# Shaping a minibinder against a dioxygenase LigA domain protein

The target is an extradiol ring-cleavage dioxygenase LigAB LigA subunit domain-containing protein from Comamonadaceae: MNAIKQAKNHIAKNPFTESAKTFADLVLSLESQEPFRLERLYELDLGDFDLALAMLKEWRLERYYAGKAKLYDFALQLNQLDTTTAQPAETAPTR

The starting minibinder has 75 residues: GLSIDEIVRKAARAAREAFGLSDDATLKAYVGRKGDNIQVHLTFEDGDKLYTANYRVDVNTDEITRLYIDVDDYD

The binder lays a four-stranded sheet across the target's helices. The site combines nonpolar target residues (Ala12, Pro15, Phe16, Phe74, Leu81) with several lysines (Lys5, Lys8, Lys13, Lys70). All structures here are modeled, and the effects on binding are estimates that no experiment has tested. Each design is made from and compared with the parent, the best design so far.

## Across the face of the sheet

Q39K+D73P+Y74L has lower predicted affinity than the starting design. In the parent, binder Gln39 rests against target Leu81, and binder Tyr74 against target Lys13. The new design has no reliable placement on the target, so contacts cannot show which change is responsible.

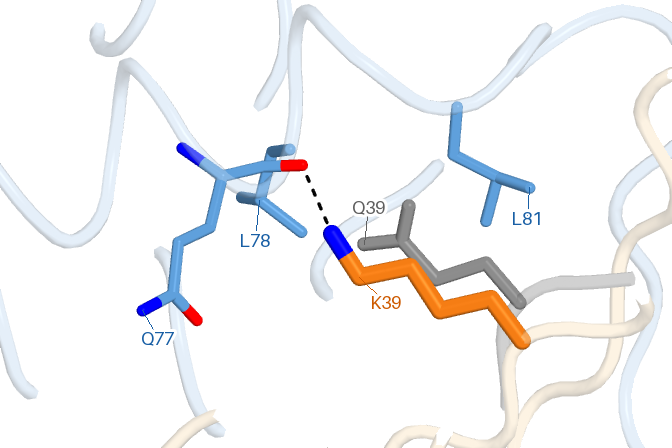
Q39K beside target Gln77, Leu78 and Leu81, with the old side chain gray, the new one orange and target residues blue. These views use one predicted model apiece and draw its polar contacts as dashes; the description keeps to bonds found in a majority of the models.

K34R+Y68F leaves predicted affinity about the same, and the parent stays. Binder Arg34 gives up the lysine's contact with target Gln80. Binder Phe68 still meets target Phe74 and adds target Gln77, suggesting that the ring packs without its hydroxyl.

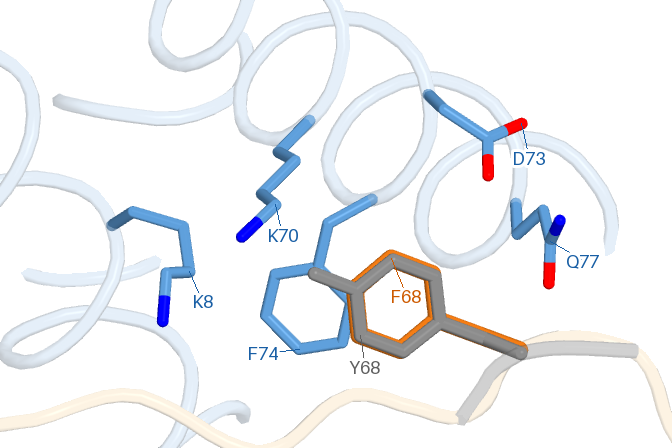
Y68F near target Phe74 and Gln77.

With L50F+Y68F, predicted affinity is again essentially unchanged. The larger binder Phe50 keeps the leucine's contacts with target Asn9 and Lys13 and also reaches Ala12, while binder Phe68 stays on target Phe74. Neither change is kept.

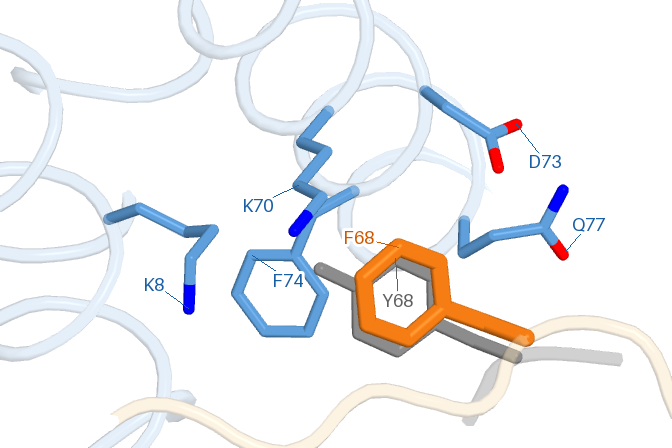
Y68F among target Lys70, Asp73 and Phe74.

Predicted affinity is lower for Y30N+I69L. The parent's Tyr30 hydrogen-bonds to target Asn14 and covers target Pro15 and Phe16, whereas its Ile69 has no steady contact. Losing the ring may be the cost, but no dependable complex is available to check.

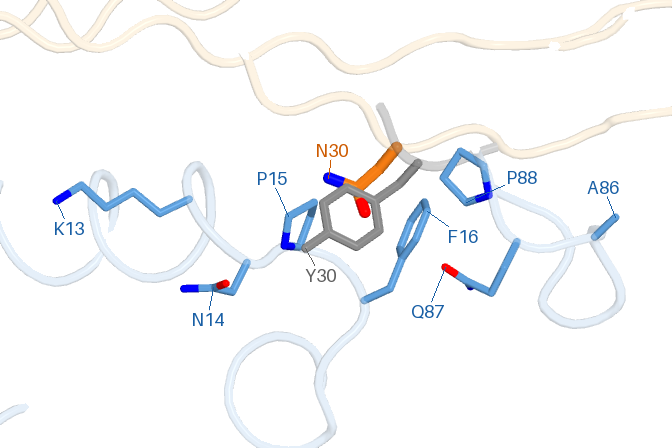
Y30N beside target Asn14, Pro15 and Phe16.

## The outer strands and the target's tail

R16N+Y68H+D73E also lowers predicted affinity. Binder Arg16 originally hydrogen-bonds to the backbone of Thr91 in the target's tail. Asparagine has less reach, and histidine offers target Phe74 a more polar ring. Either could matter, though the new arrangement is uncertain.

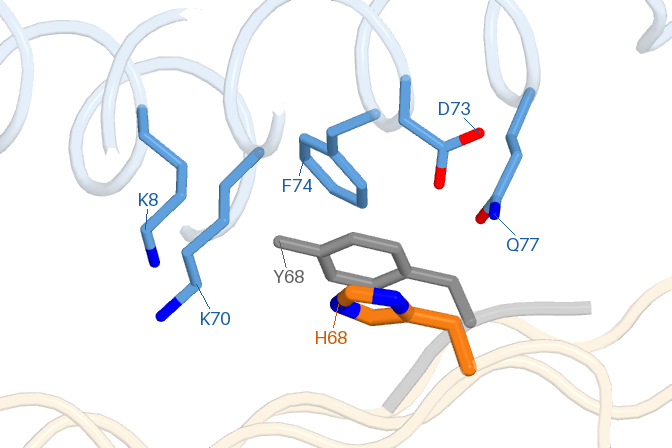
Y68H near target Asp73 and Phe74.

For G32E+K34R+D73P, predicted affinity is lower. The parent's Gly32 only grazes target Leu81, its Lys34 lies against target Gln80, and its Asp73 brushes target Lys5 and Asn9. The design does not dock convincingly, leaving the cause open.

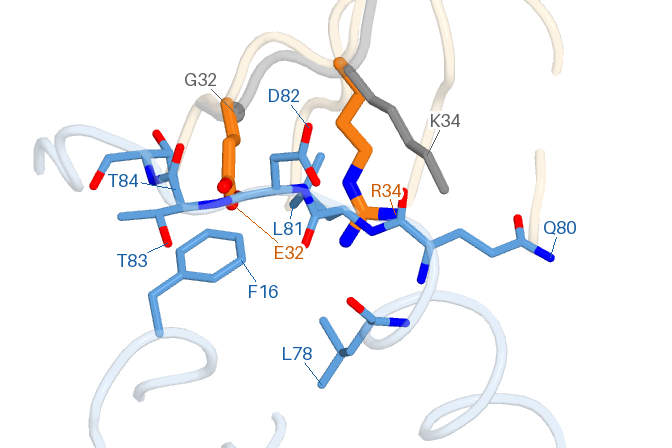
K34R and G32E laid onto the parent's pose, near target Phe16, Gln80 and Leu81.

L27Q+Y30R+L67F comes out lower in predicted affinity. All three binder positions pack in the parent: Leu27 on target Thr91, Tyr30 on target Pro15 and Phe16, and Leu67 on target Gln77. Making the first two more polar may disturb this, but their new contacts cannot be trusted.

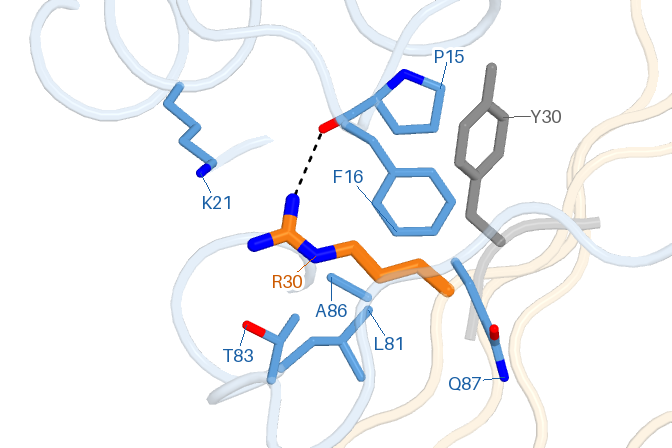
Y30R near target Pro15, Phe16 and Lys21.

G32E+Y68F gives lower predicted affinity, with no well-defined complex. Because binder Phe68 preserves the contact with target Phe74 in earlier designs, suspicion falls on Glu32. In this parent, a charged side chain may fit poorly where glycine skims target Leu81.

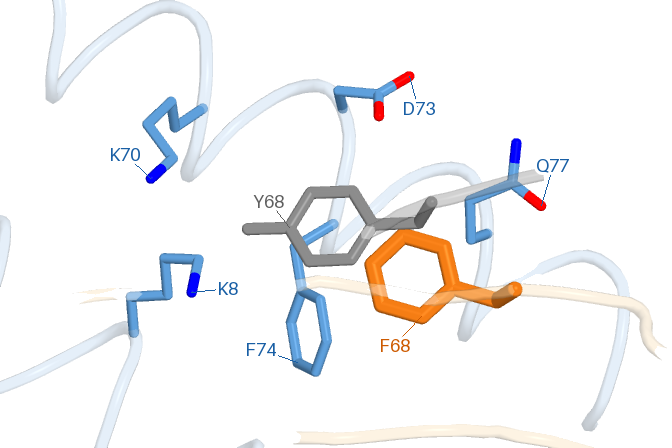
Y68F with target Lys8, Lys70 and Phe74.

Predicted affinity holds roughly level with T26P+V31L+Y68F. Binder Pro26, like the threonine, only brushes target Thr91. Binder Leu31 extends a faint contact with target Thr85 farther along the tail, and binder Phe68 keeps target Phe74. The starting design remains the parent.

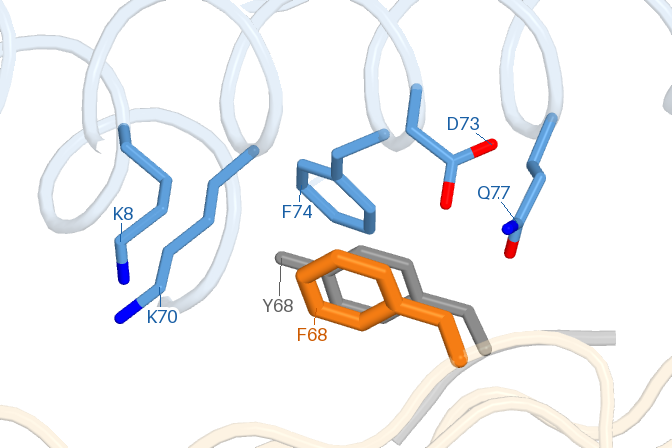
Y68F beside target Asp73, Phe74 and Gln77.

## The patch around target Phe74

K34R+H41V+N54L has higher predicted affinity and becomes the parent. Binder Val41 loses the histidine's hydrogen bond to the target Ala12 backbone but still packs against target Pro15 and Phe74, while binder Thr43 takes up contact with Ala12. Binder Leu54 leans on target Gln77, where asparagine only grazed target Phe74.

Binder Arg34 keeps the contact with target Gln80, and binder Arg16 gains a salt bridge to target Glu90. A more hydrophobic sheet center plausibly suits this patch, since burying polar groups means stripping away their water, but no single change can take the credit.

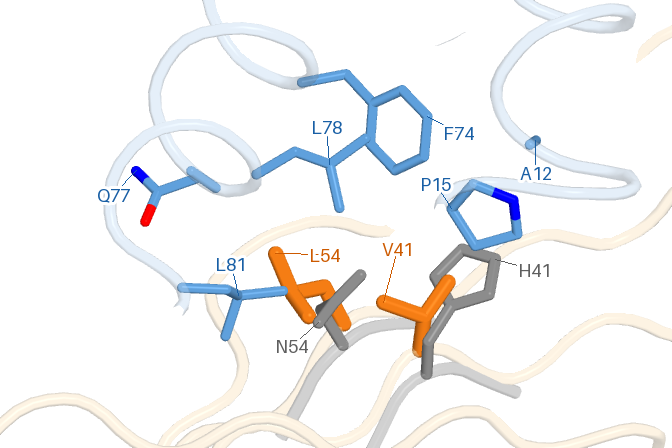
H41V and N54L with target Ala12, Pro15, Phe74 and Gln77.

Against this parent, Y68N+D75R lowers predicted affinity. Binder Asn68 still touches target Phe74 but loses the tyrosine's packing on target Lys70, and binder Arg75 finds no steady partner. Salt bridges from binder Arg16 to target Glu90 and from binder Asp72 to target Lys8 also disappear, apparently outweighing new hydrogen bonds elsewhere.

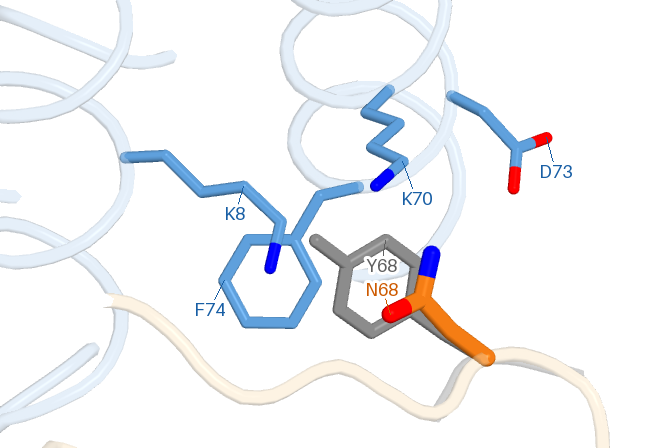
Y68N near target Lys8, Lys70 and Phe74.

Predicted affinity is far lower for R33H+L50Q+Y68D, which has no credible bound arrangement. The parent's Arg33 pairs backbone to backbone with target Asp82, while its Leu50 and Tyr68 supply packing surface. Polar replacements probably sacrifice that packing, and binder Asp68 might be repelled by target Asp73.

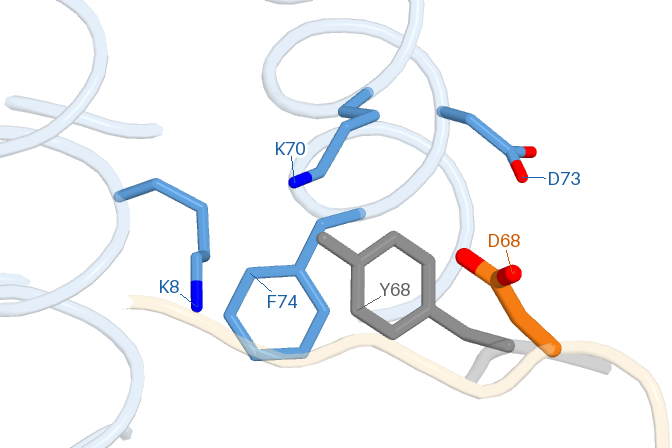
Y68D laid onto the parent's pose, beside target Lys70, Asp73 and Phe74.

## The sheet's edges, near target Phe16 and Lys5

G32E+D73P raises predicted affinity, and both changes are kept. The binder shifts: its Glu32 packs against target Phe16 and forms a salt bridge with target Lys21, neither of which the glycine did. The backbone of binder Pro73 hydrogen-bonds to target Lys5, while bonds to target Asn14, Asp82 and Glu90 are lost. Both changes appear earlier in designs with lower predicted affinity, so their value seems to depend on the remodeled sheet center.

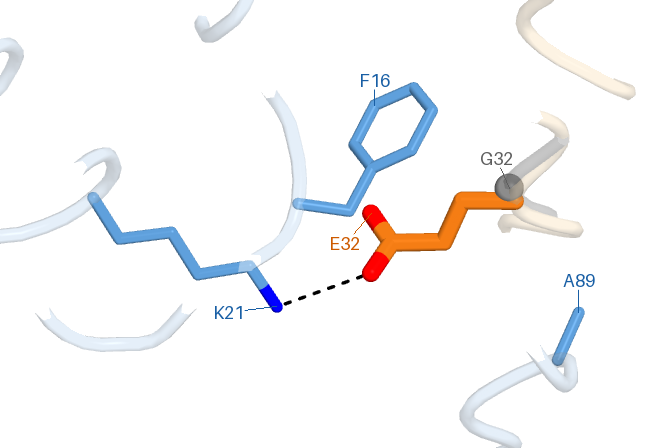
G32E near target Phe16 and Lys21, with the old binder laid onto the new pose.

With V31S+P73F, predicted affinity is higher again, making this the parent. Binder Ser31 skims target Phe16 as valine did, and binder Phe73 retains the backbone bond to target Lys5. Hydrogen bonds to target Lys8 and Lys13 are lost elsewhere, so the contacts do not explain the gain.

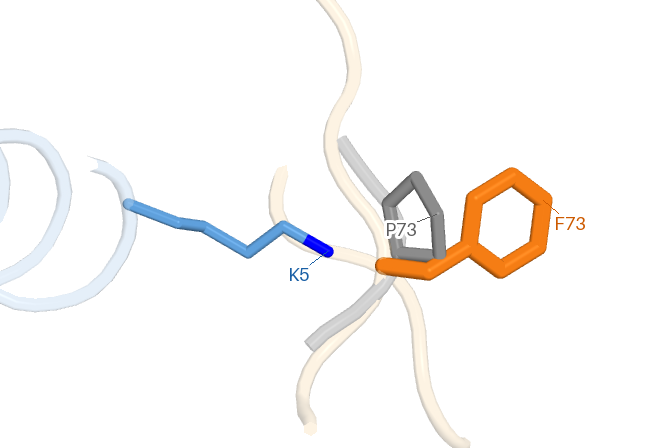
P73F beside target Lys5.

Y30N+Q39A+R56K yields higher predicted affinity and is carried forward. Binder Asn30 keeps the tyrosine's packing on target Pro15 and Phe16 and adds a hydrogen bond to the target Lys13 backbone, as does binder Lys28. Binder Ala39 still meets target Phe16 but gives up bonds to the backbone of target Gln77 and Leu78. Binder Lys56 stays on target Leu81.

Smaller side chains may let the target's loop settle against the sheet. Y30N earlier accompanies a predicted loss, so any benefit probably depends on the shifted pose or its companion changes.

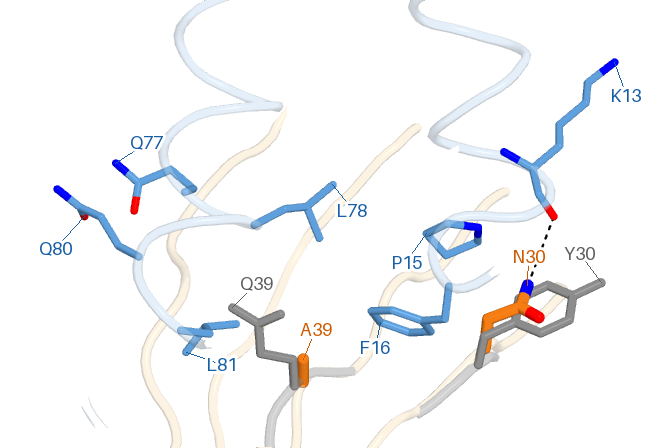
Y30N and Q39A with target Lys13, Pro15, Phe16 and Leu78.

N30L+L67F+Y68L makes predicted affinity far lower, and the parent stays. Binder Leu30 keeps its packing, but its side chain cannot hydrogen-bond to target Lys13. Binder Phe67 touches target Gln77 and Leu81 as before, while binder Leu68 retains target Phe74 and loses target Asp73. The missing bond and the missing ring may both contribute.

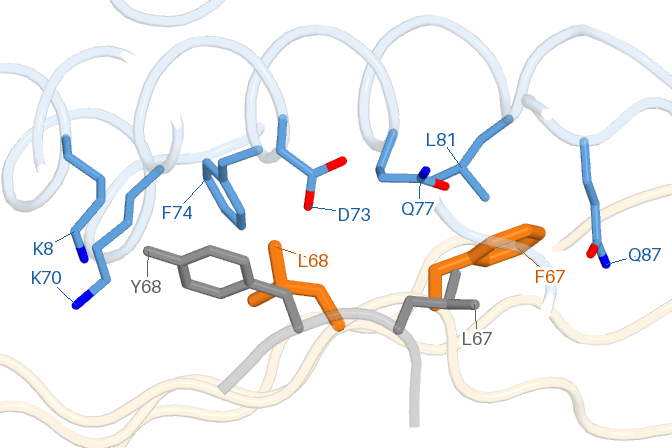
L67F and Y68L near target Asp73, Phe74, Gln77 and Leu81.

## The whole interface

The best design carries Y30N+V31S+G32E+K34R+Q39A+H41V+N54L+R56K+D73F, with a confidently modeled interface and far higher predicted affinity than the start: GLSIDEIVRKAARAAREAFGLSDDATLKANSERRGDNIAVVLTFEDGDKLYTALYKVDVNTDEITRLYIDVDFYD

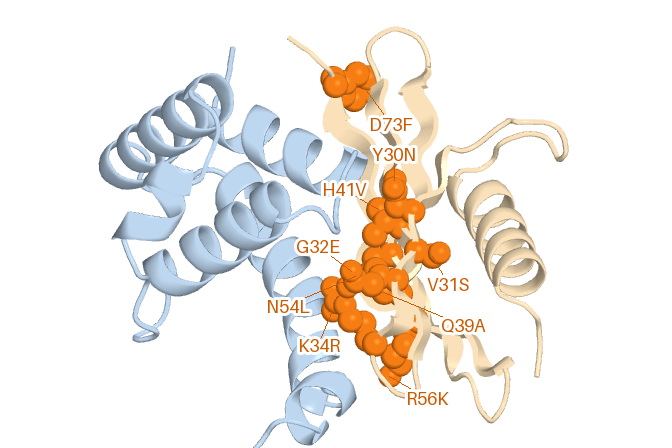
The final complex, with the target pale blue, the binder pale orange and side chains that differ from the start as orange spheres.

The predictions favor a compact, nonpolar sheet center, with binder Ala39 and Val41 against target Phe16 and binder Leu54 against target Gln77 and Leu78. Around it, they favor complementary charges: binder Glu32 with target Lys21, binder Glu45 with target Lys13, binder Asp70 and Asp72 with target Lys8, and binder Arg34 with target Asp82. In the final pose, binder position 30 appears to suit a small hydrogen-bond donor.

At binder position 68, the predictions favor tyrosine and appear to tolerate phenylalanine. Histidine, asparagine, aspartate and leucine there occur only in designs with lower predicted affinity and are best avoided, as is glutamine at binder position 50. These preferences are inferred from combined changes, and they can shift with the surrounding residues and the pose.